Client: My target is a C1q domain-containing protein from Percomorphaceae, possibly just one domain of it: MEQYFNFSYEGMHHVLTESKMALNNFRESRSAFSVAINSNARMLCFGPFGDDKRIPFKHVFINLGDSYSTDTSIFTAPRSGVYSLAVTIYSVIDSPINPFAACANLMVNGHAVAVLPEHTSNDHEDSSTVVVAVGLKAGDQVVVLLPAGCVICDNLSHFNTFTGFLLHTTDS

The starting nanobody is: EVQLVESGGGLVQAGESLRLSCAASGSSYEIVMMGWYRQPPGKQREGVAAIFSSGGTAYAESVKGRFAISKANAKNTVYLQMNSLRPEDTAVYYCKVFDDEGTYWGQGTQVTVSS

Folding the sequences together gives this model.
């Protein structure tokens, strides 16, 4: 009888442990963020600077799983997997002078995985978007940099955005 | 609407200086960028210098070290100090302003640099 109770306790502890692990895995598999620059009603610009700067995406639309930090503007991958990452940049500048153009680098662990812009507009505004699917390892850091000499501009329309979500986990 | 009043153009000798100014008048719109563009004889309009709401500045490579852009925020006025002028700086100089509602151009001021 006591041996039977001991097996029952061990069986219940095992089920609770497995259930807790499964719940945690489910929560971490739901990673998604979408952020913009904090702005006001009037158009303001970030840049140009003499050195590279991290773009301060501090306005949060979604931060499911809390893996995006508004304090640092860094996304830290909570799970190894394939992620969809998207960046849109915008400026009111249509000049052919390169230091005026909207530019950005999508960075993973200090290495660029995508560079914006893909084109310059001659219609008084400059906008560029990239969407990539990338493999990330848990703990990998993703940021968007404004290269030296580049400029982006925004207001409450949230033209400049940084978005990502986990498509498929690959961790064991 | 923003109205732009340009001044300071003229005829000068190579090596001399000119100071252009552009005063934006009208409603109290916040100005995102003020800049100077130029159109040399027979050529397309090209950017010269710009100053942004951030306080950052940018210059065309051909004018770096010789031209300086500045602004007086209380007057909504942008200045272009043009030093060590060369004959190739001869152009019609245009002020350009971006604000919350759109883009505005000045009517242009002629700068002529003789050798």

How does it sit?

Consultant: Every structure and outcome here is predicted, with no measurements involved. Numbering is sequential along each chain, and residues are the binder's unless marked as the target's.

In CDR1, Glu30 forms a salt bridge with target Arg42, and Val32 rests on target Met43. In CDR2, Phe52 lies against target Cys45, Pro48, Ile93, Phe100 and Val151, while Ser53 and Ser54 hydrogen-bond to the target's backbone. In CDR3, Lys96 pairs with target Asp94, Phe98 meets target Val92, and Asp100 bonds to target Met43's backbone.

Client: Does aspartate in place of Glu30 improve binding?

Consultant: No, predicted binding is neither better nor worse. The shorter acid still touches target Arg42 but loses the salt bridge, which therefore seems dispensable. The starting design remains the template, our running best.

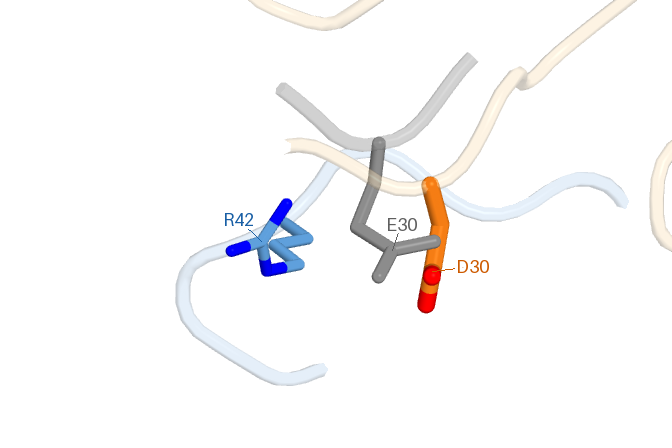
Aspartate (orange) in place of Glu30 (gray), beside target Arg42 (blue). Each close-up shows one of several predicted models, with close polar atoms joined by dashes; only those that persist from model to model count as bonds in the text.

Client: Glycine in place of Ser54 would impair recognition. True?

Consultant: Not true; predicted recognition improves, and this mutant becomes the template. The bond to target Gly47's backbone goes, as does Asp100's hold on target Arg42 and Met43. However, Tyr37 gains target Pro96 and Phe98 gains target His124, so removing the side chain may let the binder settle differently.

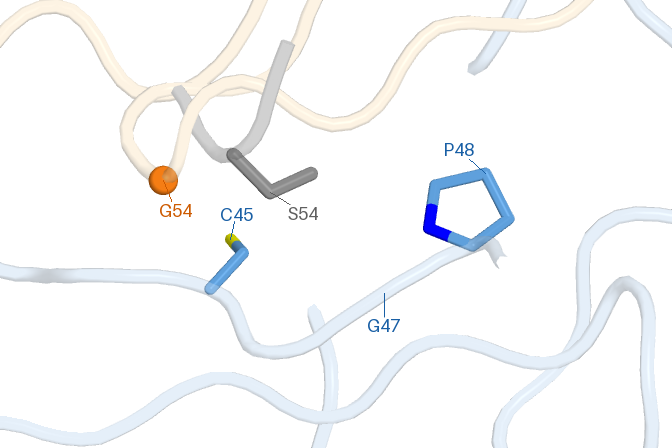
Glycine in place of Ser54, near target Cys45, Gly47 and Pro48.

Client: Do tryptophan in place of Val32 and methionine in place of both Phe52 and Tyr59 make a weaker binder?

Consultant: Yes, far weaker in prediction, with no reliable pose. Val32 and Phe52 both fit hydrophobic target surfaces, whereas Tyr59 only grazes target Ile97. Crowding at 32 or losing the ring at 52 could be responsible.

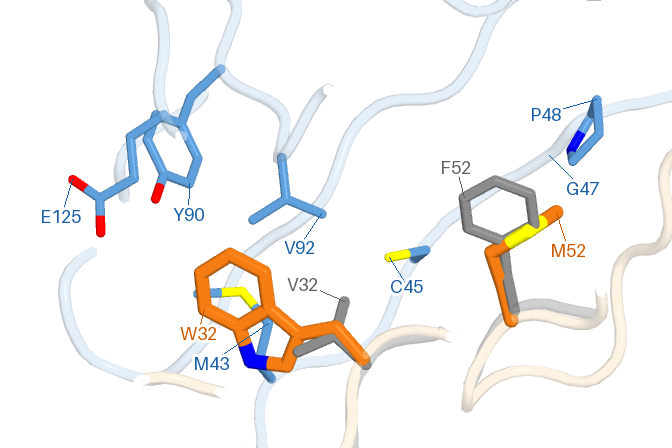
Tryptophan in place of Val32 and methionine in place of Phe52, overlaid on the template's pose near target Met43, Cys45 and Val92.

Client: Are aspartate in place of Gly56 and asparagine in place of Phe98 an improvement?

Consultant: No, a large predicted regression, without a dependable pose. The template's Phe98 lies on target Val92 and His124, and Gly56 skims target Gly47 and Pro48. Either the lost packing or the added charge might hurt.

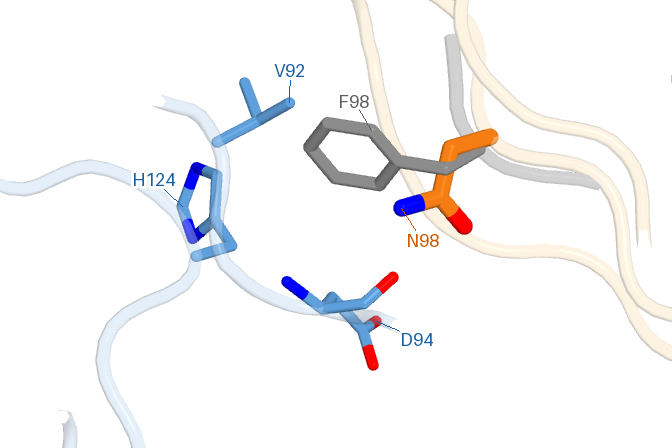
Asparagine in place of Phe98, overlaid on the template's pose near target Val92, Asp94 and His124.

Client: Alanine in place of Gly56 and proline in place of Phe98 would impair recognition. True?

Consultant: True, predicted recognition suffers badly, and no clear pose emerges. Proline removes the same ring and may distort CDR3, while alanine could strain a turn suited to glycine.

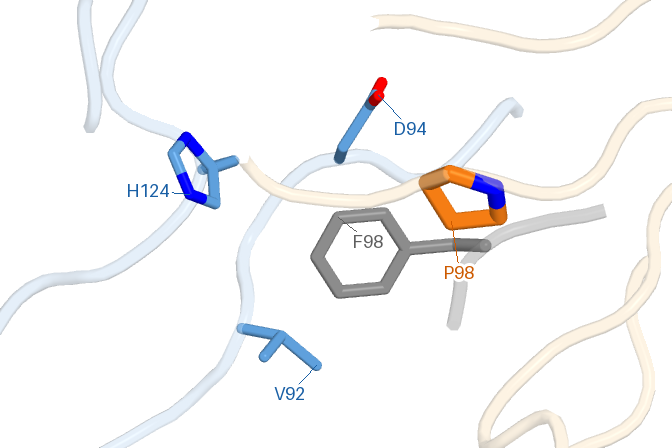
Proline in place of Phe98, overlaid on the template's pose near target Val92, Asp94 and His124.

Client: Might asparagine in place of Gly56, alone, weaken binding?

Consultant: Yes, modelled binding is weaker. Asparagine bonds to target Gly47's backbone, but the binder shifts, losing Ser53's bond to target Cys45 and the packing against target Pro96 and His124. The new bond apparently cannot repay that.

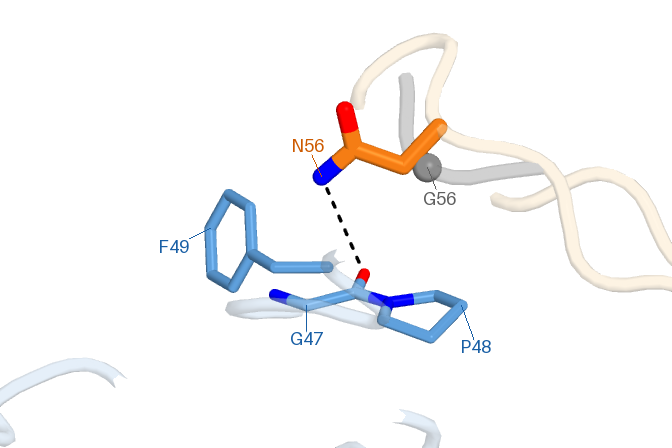
Asparagine in place of Gly56, near target Gly47, Pro48 and Phe49.

Client: Do valine in place of Gly54 and isoleucine in place of Thr57 improve binding?

Consultant: No, the prediction is far worse and the pose uncertain. The old residues only brush target Cys45 and Pro48, respectively. Branched valine may crowd the loop, though the swaps' effects cannot be separated here.

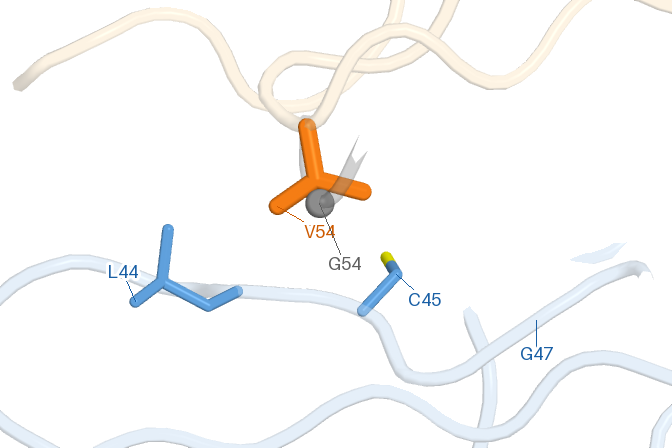
Valine in place of Gly54, near target Leu44, Cys45 and Gly47.

Client: Glutamate in place of Val32 and tyrosine in place of Ser53 would impair recognition. True?

Consultant: True, a severe loss is predicted, with no trustworthy pose. Glutamate puts charge where valine meets target Met43 and Val92. Tyrosine may be too large for the spot where serine bonds to the backbone of target Met43 and Cys45.

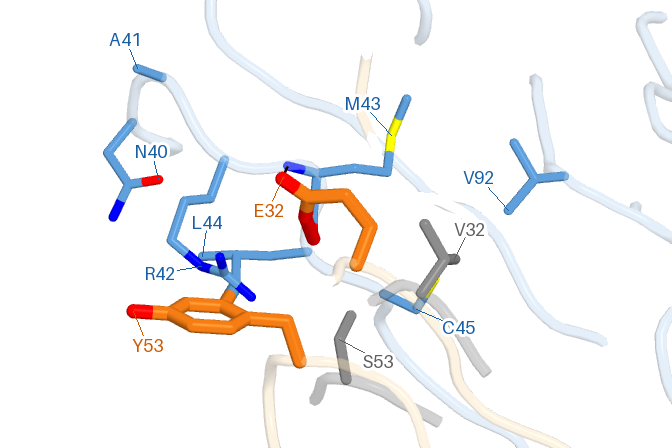
Glutamate in place of Val32 and tyrosine in place of Ser53, near target Met43, Cys45 and Val92.

Client: Does methionine in place of Tyr59, alone, make a weaker binder?

Consultant: Not weaker, just about equivalent in prediction, so the template stays. Either residue merely grazes target Ile97. This suggests that the earlier triple mutant suffers from its swaps at 32 or 52.

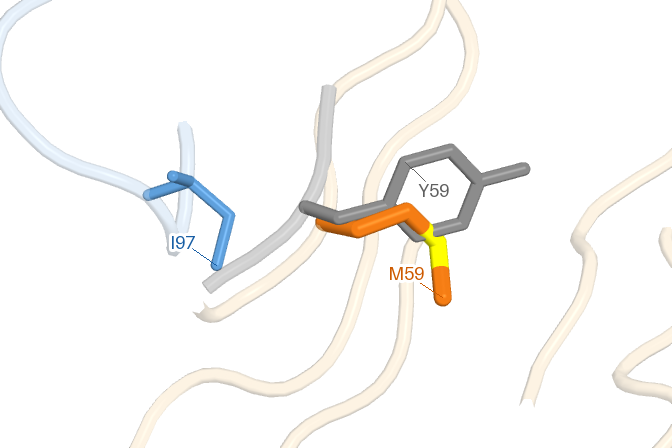
Methionine in place of Tyr59, beside target Ile97.

Client: Are leucine in place of Phe52 and proline in place of Lys96 an improvement?

Consultant: No, a steep computed regression, with no settled pose. The mutant gives up both the ring on the target's hydrophobic patch and the charge paired with target Asp94. Either could matter.

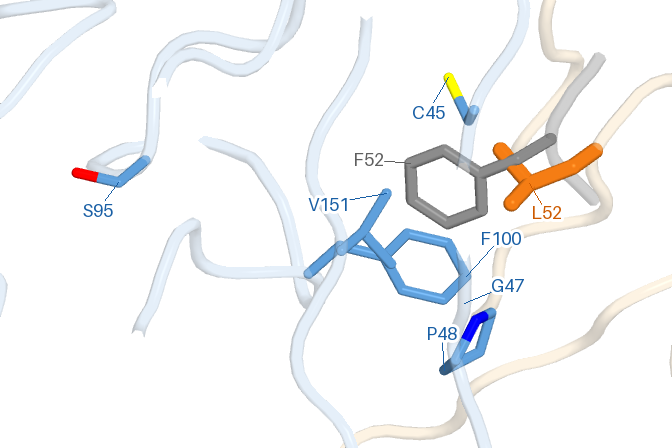
Leucine in place of Phe52, near target Cys45, Pro48, Phe100 and Val151.

Client: Asparagine in place of Ser53 and lysine in place of Phe98 would impair recognition. True?

Consultant: Not true; recognition is expected to improve, and both join the template. Asparagine keeps serine's backbone bonds and its contact with target Leu44. Lysine keeps target Val92 but loses target His124. These contacts don't explain the gain, though lysine may suit the target's nearby Asp94 and Glu125.

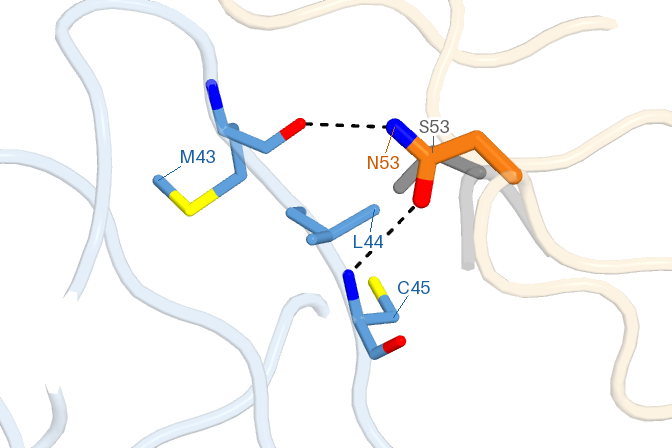
Asparagine in place of Ser53, beside target Met43, Leu44 and Cys45.

Client: I wonder whether leucine in place of Phe52, alone, weakens binding.

Consultant: Yes, predicted binding is far weaker, with no convincing pose. Leucine is hydrophobic too, so target Cys45, Pro48 and Val151 seem to need the broad, flat ring.

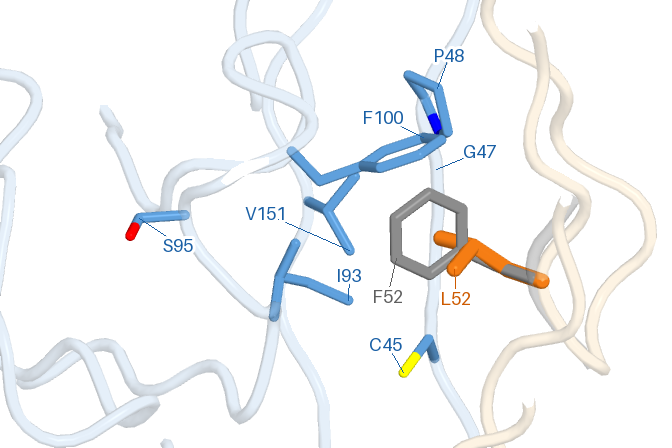
Leucine in place of Phe52, near target Cys45, Pro48, Ile93 and Val151.

Client: Do glycine in place of Ala58 and glutamate in place of Asp100 improve binding?

Consultant: Yes, a predicted improvement, and both are kept. Position 58 stays in light contact, but the longer acid now lies against target Met43 and bonds to its backbone. Tyr37 also gains a hydrogen bond to target Asn98. Glutamate's reach plausibly helps, though glycine may contribute.

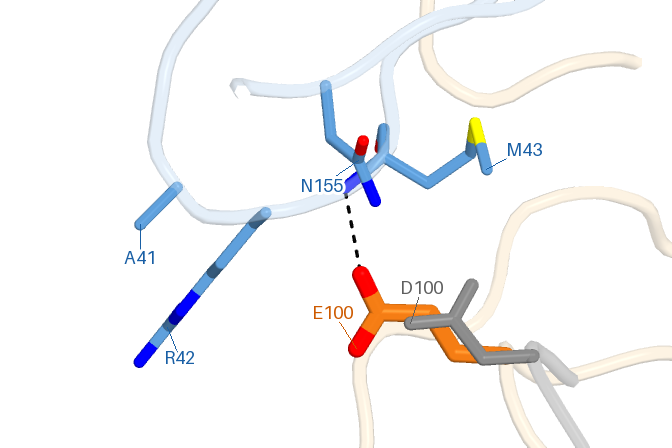
Glutamate in place of Asp100, near target Arg42 and Met43.

Client: Serine in place of Gly54, alanine in place of Gly58 and aspartate in place of Glu100 would impair recognition. True?

Consultant: True, restoring those starting residues impairs predicted recognition. Serine regains its bond to target Gly47, and aspartate keeps the bond to target Met43 but not the packing. Tyr37 trades its bond to target Asn98 for contact with target Asp94, and Phe52 loses target Phe100. The losses apparently outweigh the gains.

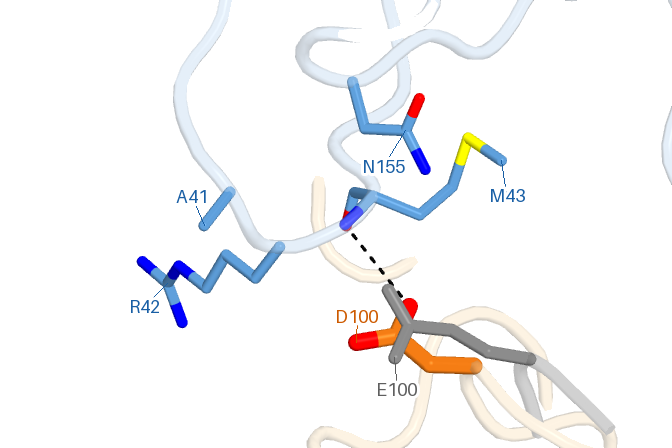
Aspartate in place of Glu100, near target Arg42 and Met43.

Client: Would phenylalanine in place of Asn53, leucine in place of Gly58 and histidine in place of Lys98 make a weaker binder?

Consultant: Yes, much weaker as modelled, with the pose unresolved. In the template, Lys98 forms salt bridges with target Asp94 and Glu125, which mostly neutral histidine would struggle to keep. Bulk at 53 and 58 may also clash.

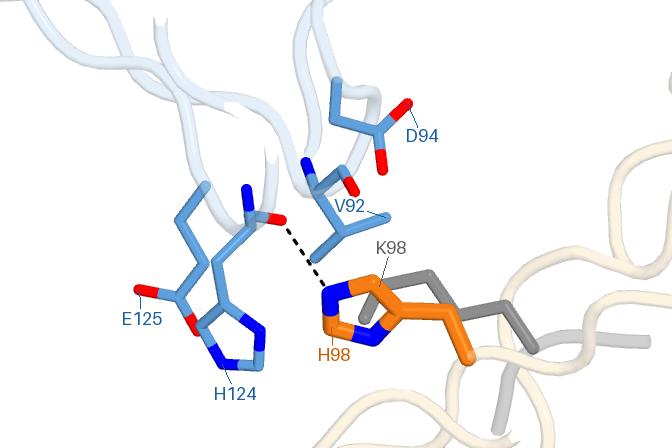
Histidine in place of Lys98, near target Val92, Asp94 and Glu125.

Client: Are asparagine in place of Glu30, tyrosine in place of Met33 and isoleucine in place of Thr57 an improvement?

Consultant: Yes, predicted binding improves, and all three enter the template. Asn30 exchanges the salt bridge for a bond to target Met43's backbone. Where methionine has no steady contact, Tyr33 meets target Val92 and Phe100 and hydrogen-bonds to target Asp94. Ile57 makes a backbone-to-backbone bond with target Pro48. Lys98 leaves target Val92, and no swap can take sole credit.

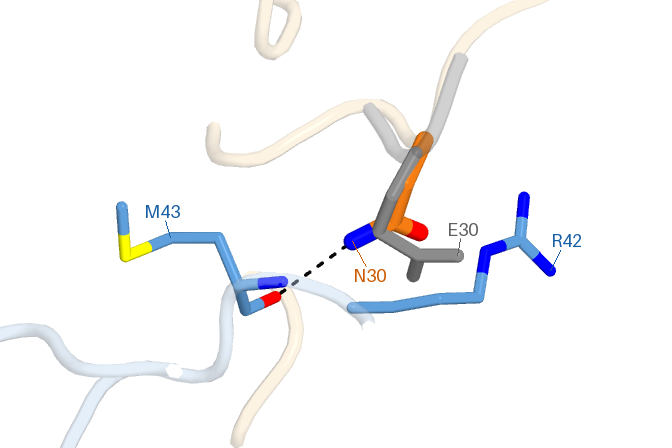
Asparagine in place of Glu30, beside target Arg42 and Met43.

Client: Tryptophan in place of Tyr33 and asparagine in place of Thr103 would impair recognition. True?

Consultant: True, computed recognition is impaired. Position 103 keeps its bond to target Asp94, but tryptophan loses tyrosine's and lies along target Asp94, Ser95 and Pro96. Despite new packing elsewhere, Val32 loses target Val92, Tyr37 its bond to target Asn98, and Arg45 its contact with target Ile97. The larger ring may displace this target loop.

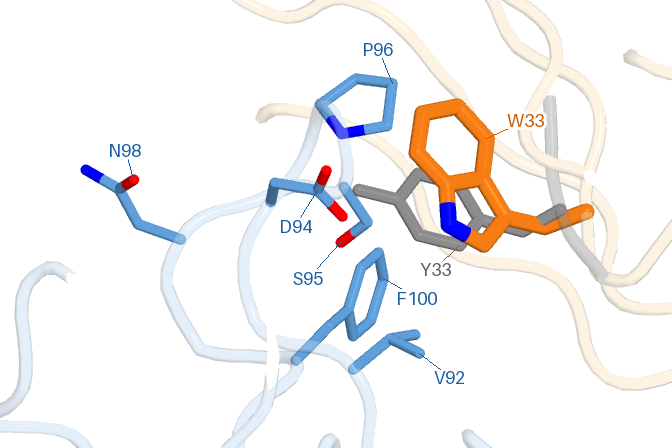
Tryptophan in place of Tyr33, near target Val92, Asp94, Pro96 and Phe100.

Client: Which design is best overall?

Consultant: The template carrying Asn30, Tyr33, Asn53, Gly54, Ile57, Gly58, Lys98 and Glu100. It is predicted to bind far better than the start, with a confidently modelled interface: EVQLVESGGGLVQAGESLRLSCAASGSSYNIVYMGWYRQPPGKQREGVAAIFNGGGIGYAESVKGRFAISKANAKNTVYLQMNSLRPEDTAVYYCKVKDEEGTYWGQGTQVTVSS

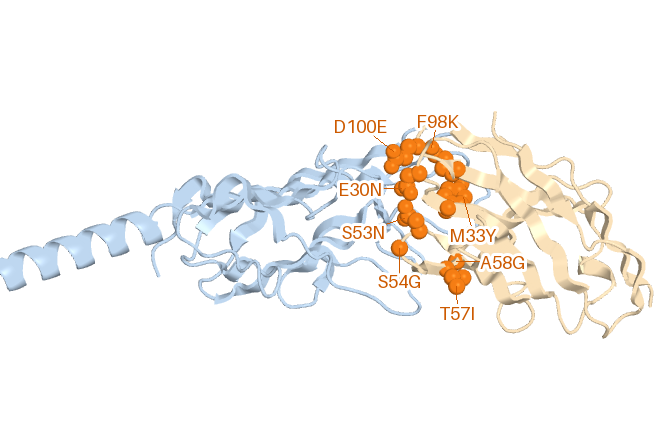
The final complex, with the target pale blue, the binder pale orange and side chains that differ from the start as orange spheres.

Client: What does this target want from a binder?

Consultant: The predictions favor a hydrophobic center: Phe52's ring against target Cys45, Pro48 and Val151, with compact Val32 and aromatic Tyr33 on target Val92. Around it, they favor hydrogen bonds to the target's backbone at Met43 and Cys45, supplied by Asn30, Asn53 and Glu100. Target Asp94 takes Lys96's positive charge and the hydroxyls of Tyr33 and Thr103, while framework Tyr37 and Arg45 hold the target loop around Ile97.

They also favor glycine at 54 and 56, and perhaps 58, while 30 and 59 tolerate some change. They argue against leucine at 52 and asparagine at 56. Less certainly, because those swaps come in combinations, they disfavor large rings at 32 and 53, charge at 32, tryptophan at 33, and proline at 96 or 98.